The target was prophage pi2 protein 38 from Allobaculum stercoricanis.

Target sequence: MTKDRLDKVLQAFDYPCAWGLFKTPQVPPYVIYDNGNSRNVYSDERILKTIDSFEIELYHNDYAERLKFENYLTQSGIIWQRFVSDTYISSEDVFQSIYEVVR

Starting binder sequence: VDPEVARQLRQQFDELRRQLGPLISDAQIEAILDEAQRRIDADPDEVVFRVRVRPVDDPDRDYDFRFRFRRRKLFRGGYSYRLRYSYERR

All structures and binding effects described here were predicted by computation, and none was measured in a laboratory.

## Step 1: R7K

Relative to the starting design, R7K neither raised nor lowered the predicted affinity. In the binder's first helix, arginine had only grazed target Y88, whereas lysine rested against target T87. The starting design remained the current lead.

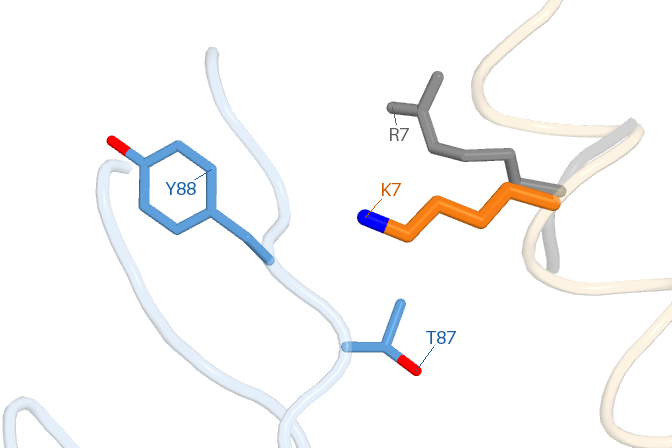
R7K near target T87 and Y88, with the old side chain in gray, the new one in orange and target residues in blue. Only one of the repeated predictions is pictured each time, with dashes for its possible hydrogen bonds; a bond that most other predictions lack is treated as absent in the text.

## Step 2: F75L

F75L likely won on binding and became the current lead. In this binder loop, phenylalanine had lain against target F22, P25, Q26 and Y30. Leucine contacted P25 and V27 and kept the backbone hydrogen bond to target E92. Binder E4 also gained hydrogen bonds to target S91, so the smaller side chain may have let the binder settle differently.

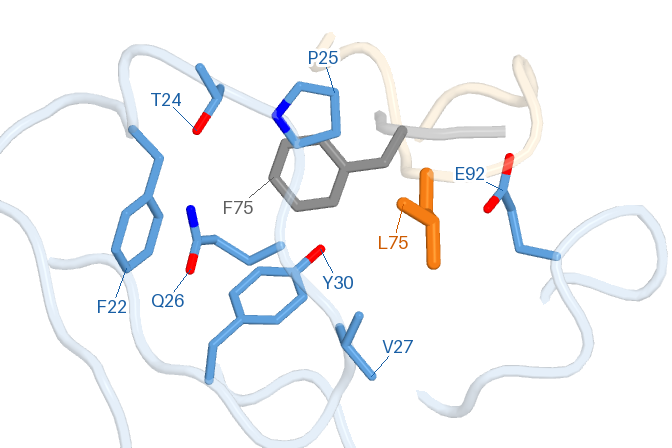
F75L with target F22, P25, Q26, V27, Y30 and E92.

## Step 3: Q19N, Y79F and R84K

Together, Q19N, Y79F and R84K likely disfavored complex formation and were discarded. Shortening helix residue 19 removed packing on target F83 and a hydrogen bond to target E100. In the third strand, K84 kept a salt bridge to target E55 but lost arginine's bonds to D34 and the N35 backbone. Binder residue 79 made little contact in either form. Reduced polar reach was a plausible cause, although no substitution was isolated.

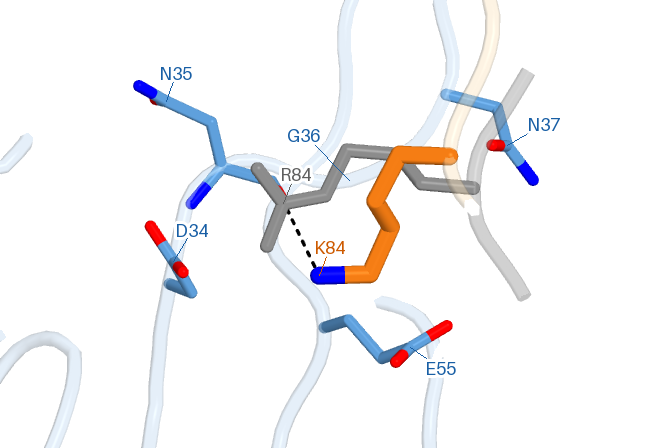
R84K with target D34, N35, G36, N37 and E55.

## Step 4: R7N, E15I and L74Y

With R7N, E15I and L74Y in place, predicted binding fell sharply, and the set was dropped. In the current lead, binder R7 had bonded to the target Y88 backbone, E15 had touched target F83, and L74 had nestled against target Y59, I89 and E92. Tyrosine may have crowded that site, but the variant could not be placed reliably on the target, leaving the cause unresolved.

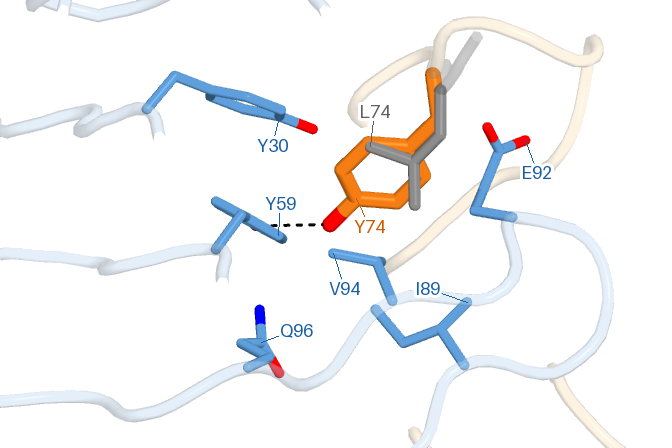
L74Y with target Y30, Y59, I89 and E92.

## Step 5: R7E, Q12S and D58E

The combination of R7E, Q12S and D58E lowered the predicted affinity and was not retained. The binder helix lost R7's contacts with target Y88 and Q12's packing on target F83. Loop residue 58 no longer sat close to the like-charged target E45, but any relief apparently failed to compensate.

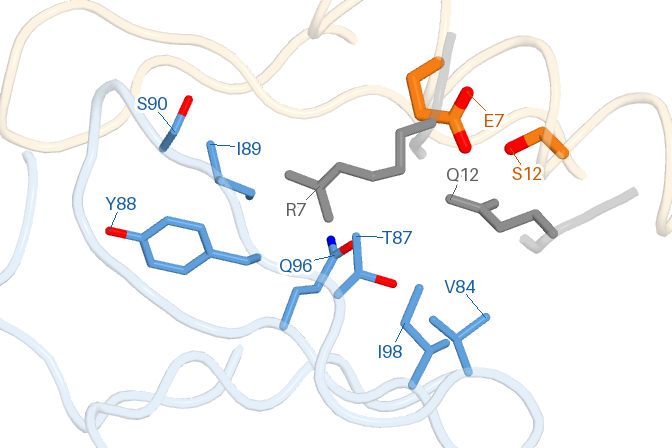
R7E and Q12S with target V84, T87, Y88, I89 and I98.

## Step 6: R61D

Against the current lead, R61D likely tied on binding and was not adopted. Reversing the charge in this binder loop removed a salt bridge to target E45, suggesting that the pair contributed little.

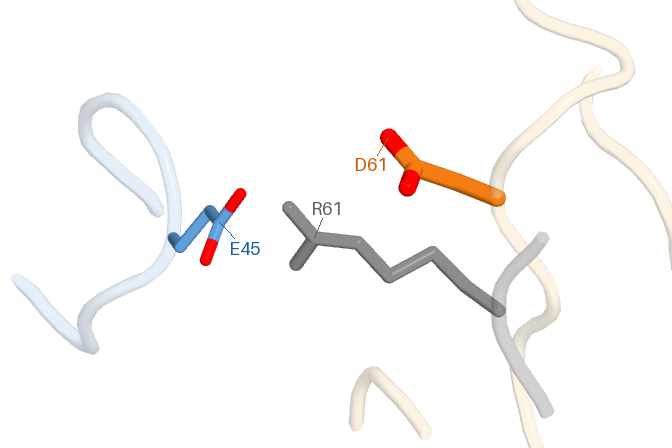
R61D with target E45.

## Step 7: E4D

E4D likely favored complex formation and was carried forward. Near the start of the binder helix, aspartate kept glutamate's packing on target I89 and its hydrogen bonds to the backbones and side chains of S90 and S91, while adding packing on S90. The shorter acid may have held this network with less loss of flexibility.

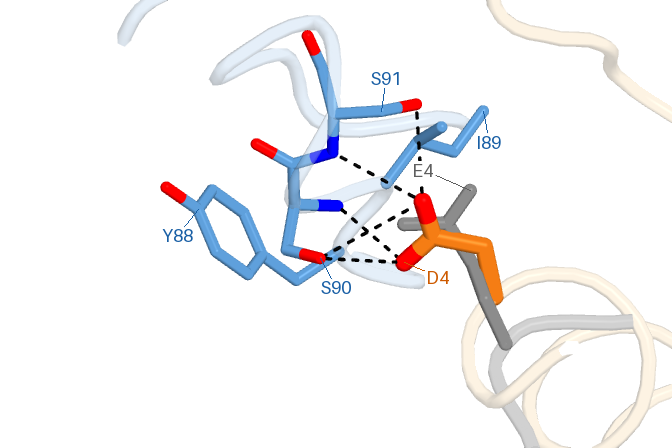
E4D with target Y88, I89, S90 and S91.

## Step 8: E88R

With E88R in place, predicted binding stayed level, and the current lead was unchanged. Both side chains at this third-strand position merely brushed target N40 and Y42, which probably explained the indifference to charge.

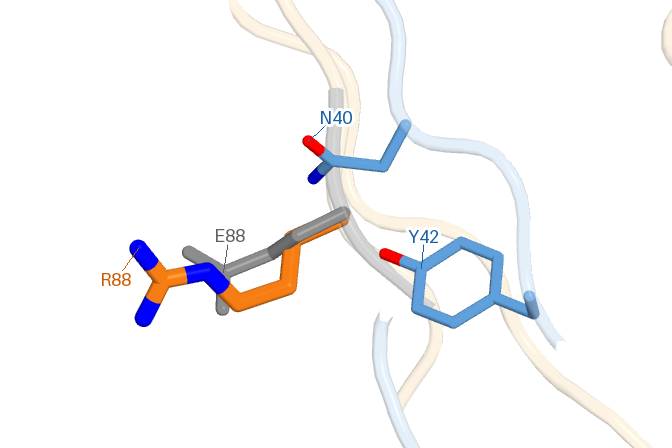
E88R with target N40 and Y42.

## Step 9: R76K

R76K left the predicted affinity about the same and was set aside. Either residue in this binder loop packed against target E92 and bonded to it through the main chain, an interaction that needed no guanidinium group.

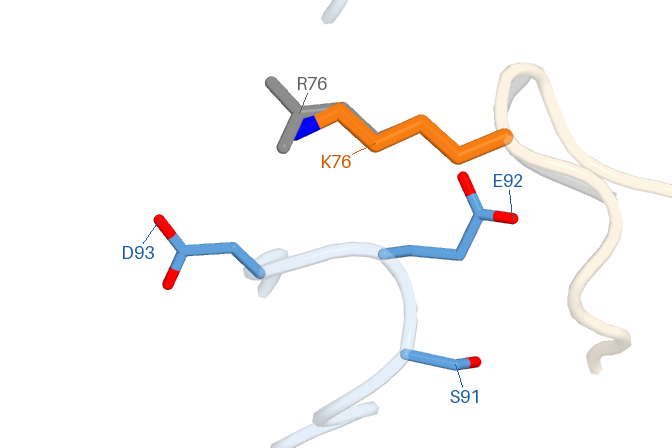
R76K with target S91, E92 and D93.

## Step 10: R82H

R82H likely lost on binding and was rejected. From the binder's third strand, arginine had stretched across target E55, E57, F83 and I98, forming a salt bridge with E55. Histidine touched and hydrogen-bonded to E57 alone. Being shorter and mostly uncharged, it appeared less suited to this mixed acidic and hydrophobic surface.

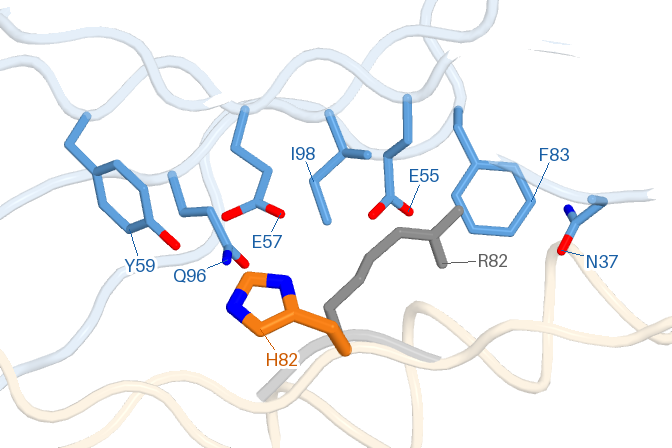
R82H with target E55, E57, F83 and I98.

## Step 11: Q11A, L75F and R76G

Jointly, Q11A, L75F and R76G likely disfavored complex formation, so the current lead stood. In the helix, A11 still touched target V84 but lost glutamine's packing and hydrogen bond with T87. In the loop, G76 kept only the backbone bond to target E92, and F75 resumed its original contacts. The reversal at position 75 agreed with step 2, though all three substitutions could have contributed.

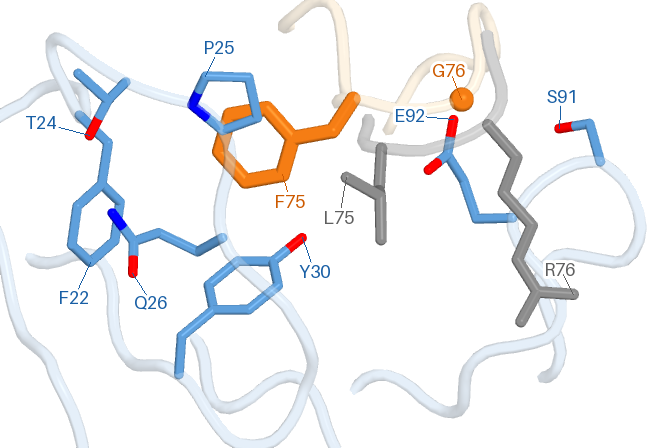
L75F and R76G with target F22, P25, Q26, Y30 and E92.

## Step 12: R72M

With R72M in place, predicted binding rose, giving a new current lead. In the binder's second strand, arginine had touched target I32, bonded to the G20 backbone and paired with E57. Methionine gave up the polar links and settled among target L21, Y30, I32 and Y59. This largely hydrophobic patch seemed to prefer an uncharged side chain.

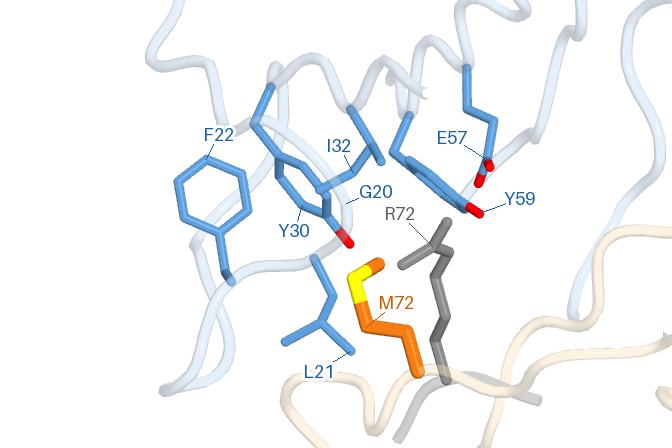
R72M with target G20, L21, Y30, I32, E57 and Y59.

## Step 13: M72H

M72H neither raised nor lowered the predicted affinity, and methionine was kept. Histidine packed only on target I32, while binder Y63 and R82 gained contacts with target Y42 and D34, respectively. The tie suggested that removing arginine mattered more than methionine's broad packing.

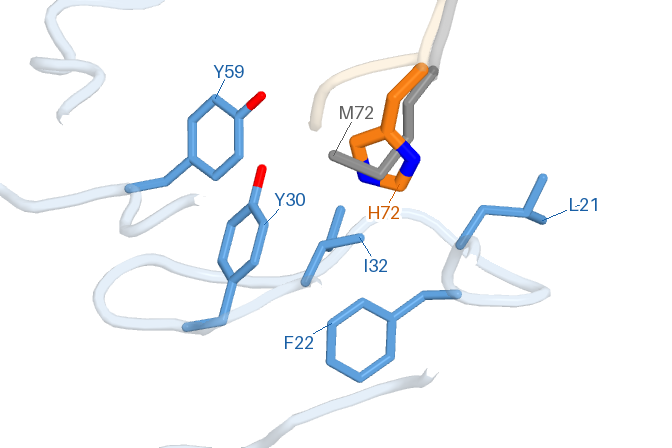
M72H with target L21, F22, Y30, I32 and Y59.

## Step 14: Q8W, Y63L and L74H

Against the current lead, Q8W, Y63L and L74H likely lost on binding by a wide margin and were abandoned. Binder W8 lost glutamine's contact with target I89, and L63 lost a faint contact with target Y42. H74 also left I89, keeping E92 while meeting target Y59 and hydrogen-bonding to Y30. The binder shifted, and its D4 lost contacts with target I89 and S90. Disruption around I89 was a plausible cause, but could not be assigned to one substitution.

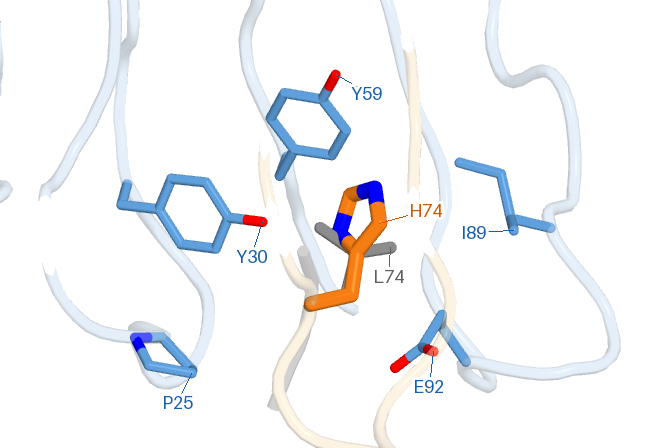
L74H with target Y30, Y59, I89 and E92.

## Step 15: Q11R, L75F and R76K

The set Q11R, L75F and R76K likely disfavored complex formation and was not kept. Binder R11 retained packing on target T87, added V84 and bonded to the S85 backbone. F75 added target Q26 to leucine's contacts, and K76 behaved like arginine. These contacts did not explain the decline, although the earlier results made phenylalanine a suspect.

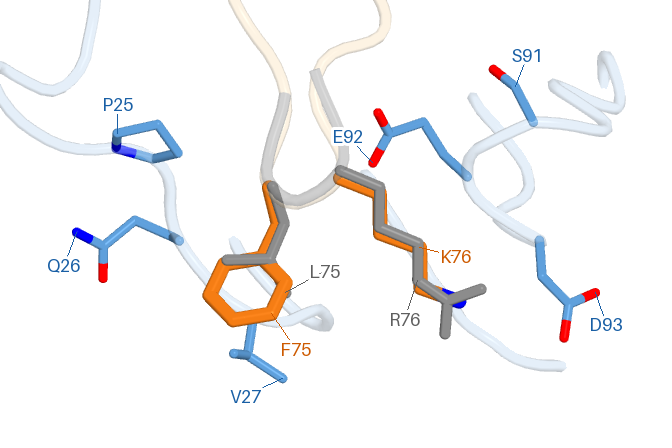
L75F and R76K with target P25, Q26, V27 and E92.

## Step 16: E15A, R76K and E88R

With E15A, R76K and E88R in place, predicted binding rose, and all three were retained. Helix residue 15 still packed on target F83, K76 still held target E92, and R88 remained peripheral. The latter two substitutions had each been neutral in an earlier lead, pointing tentatively to E15A, which was never tested alone. Alanine may have relieved repulsion, since binder E15 had approached target E100 in the step 1 model.

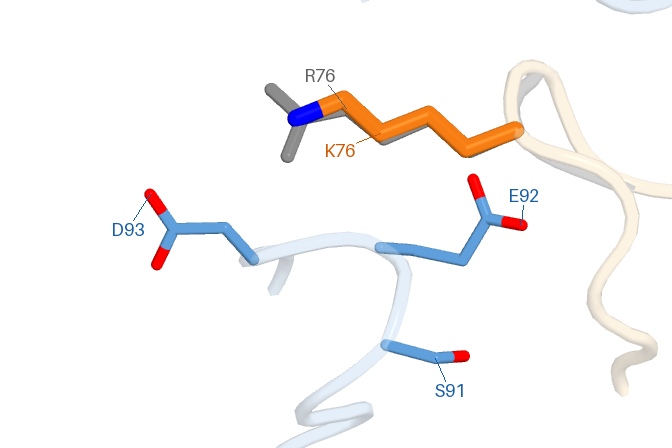
R76K with target S91, E92 and D93.

## The resulting design

The best design overall carried E4D, E15A, R72M, L75 in place of F75, R76K and E88R. It was predicted to bind far better than the starting design, with a confidently modelled interface.

Final binder sequence: VDPDVARQLRQQFDALRRQLGPLISDAQIEAILDEAQRRIDADPDEVVFRVRVRPVDDPDRDYDFRFRFRRMKLLKGGYSYRLRYSYRRR

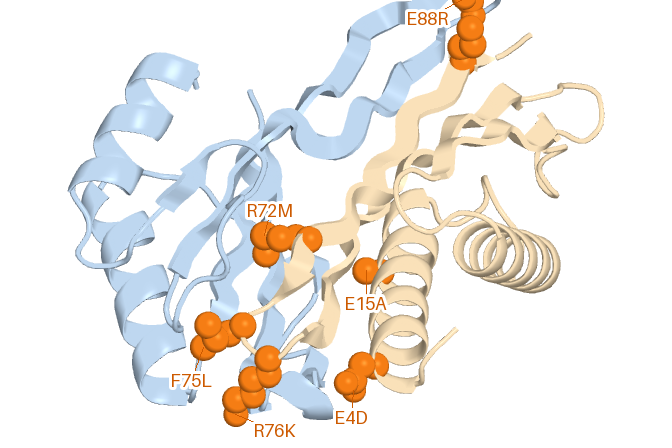
The whole final complex, with the target in pale blue, the binder in pale orange and side chains that differ from the start as orange spheres.

## What the target wanted from a binder

The predictions favored a binder whose residues 85, 87 and 89 made backbone hydrogen bonds along target N37 to Y42, and whose residues 75 to 78 held target E92 through their main chain. Around these anchors, they preferred aspartate at binder position 4 against target S90 and S91, leucine at 75 against P25 and V27, and arginine at 82 reaching E55. Position 72 suited methionine, or about equally histidine, beside target I32.

More tentatively, because the evidence came from combined substitutions, the predictions favored alanine at binder position 15 against target F83, leucine at 74 against I89, and retention of binder R7, Q11, Q19 and R84. Binder positions 61 and 88 tolerated charge reversal, and 76 accepted either arginine or lysine. The choices to avoid were phenylalanine at 75, arginine at 72 and histidine at 82, and possibly aromatic residues at 8 and 74, which appeared only in the variants with the largest predicted losses.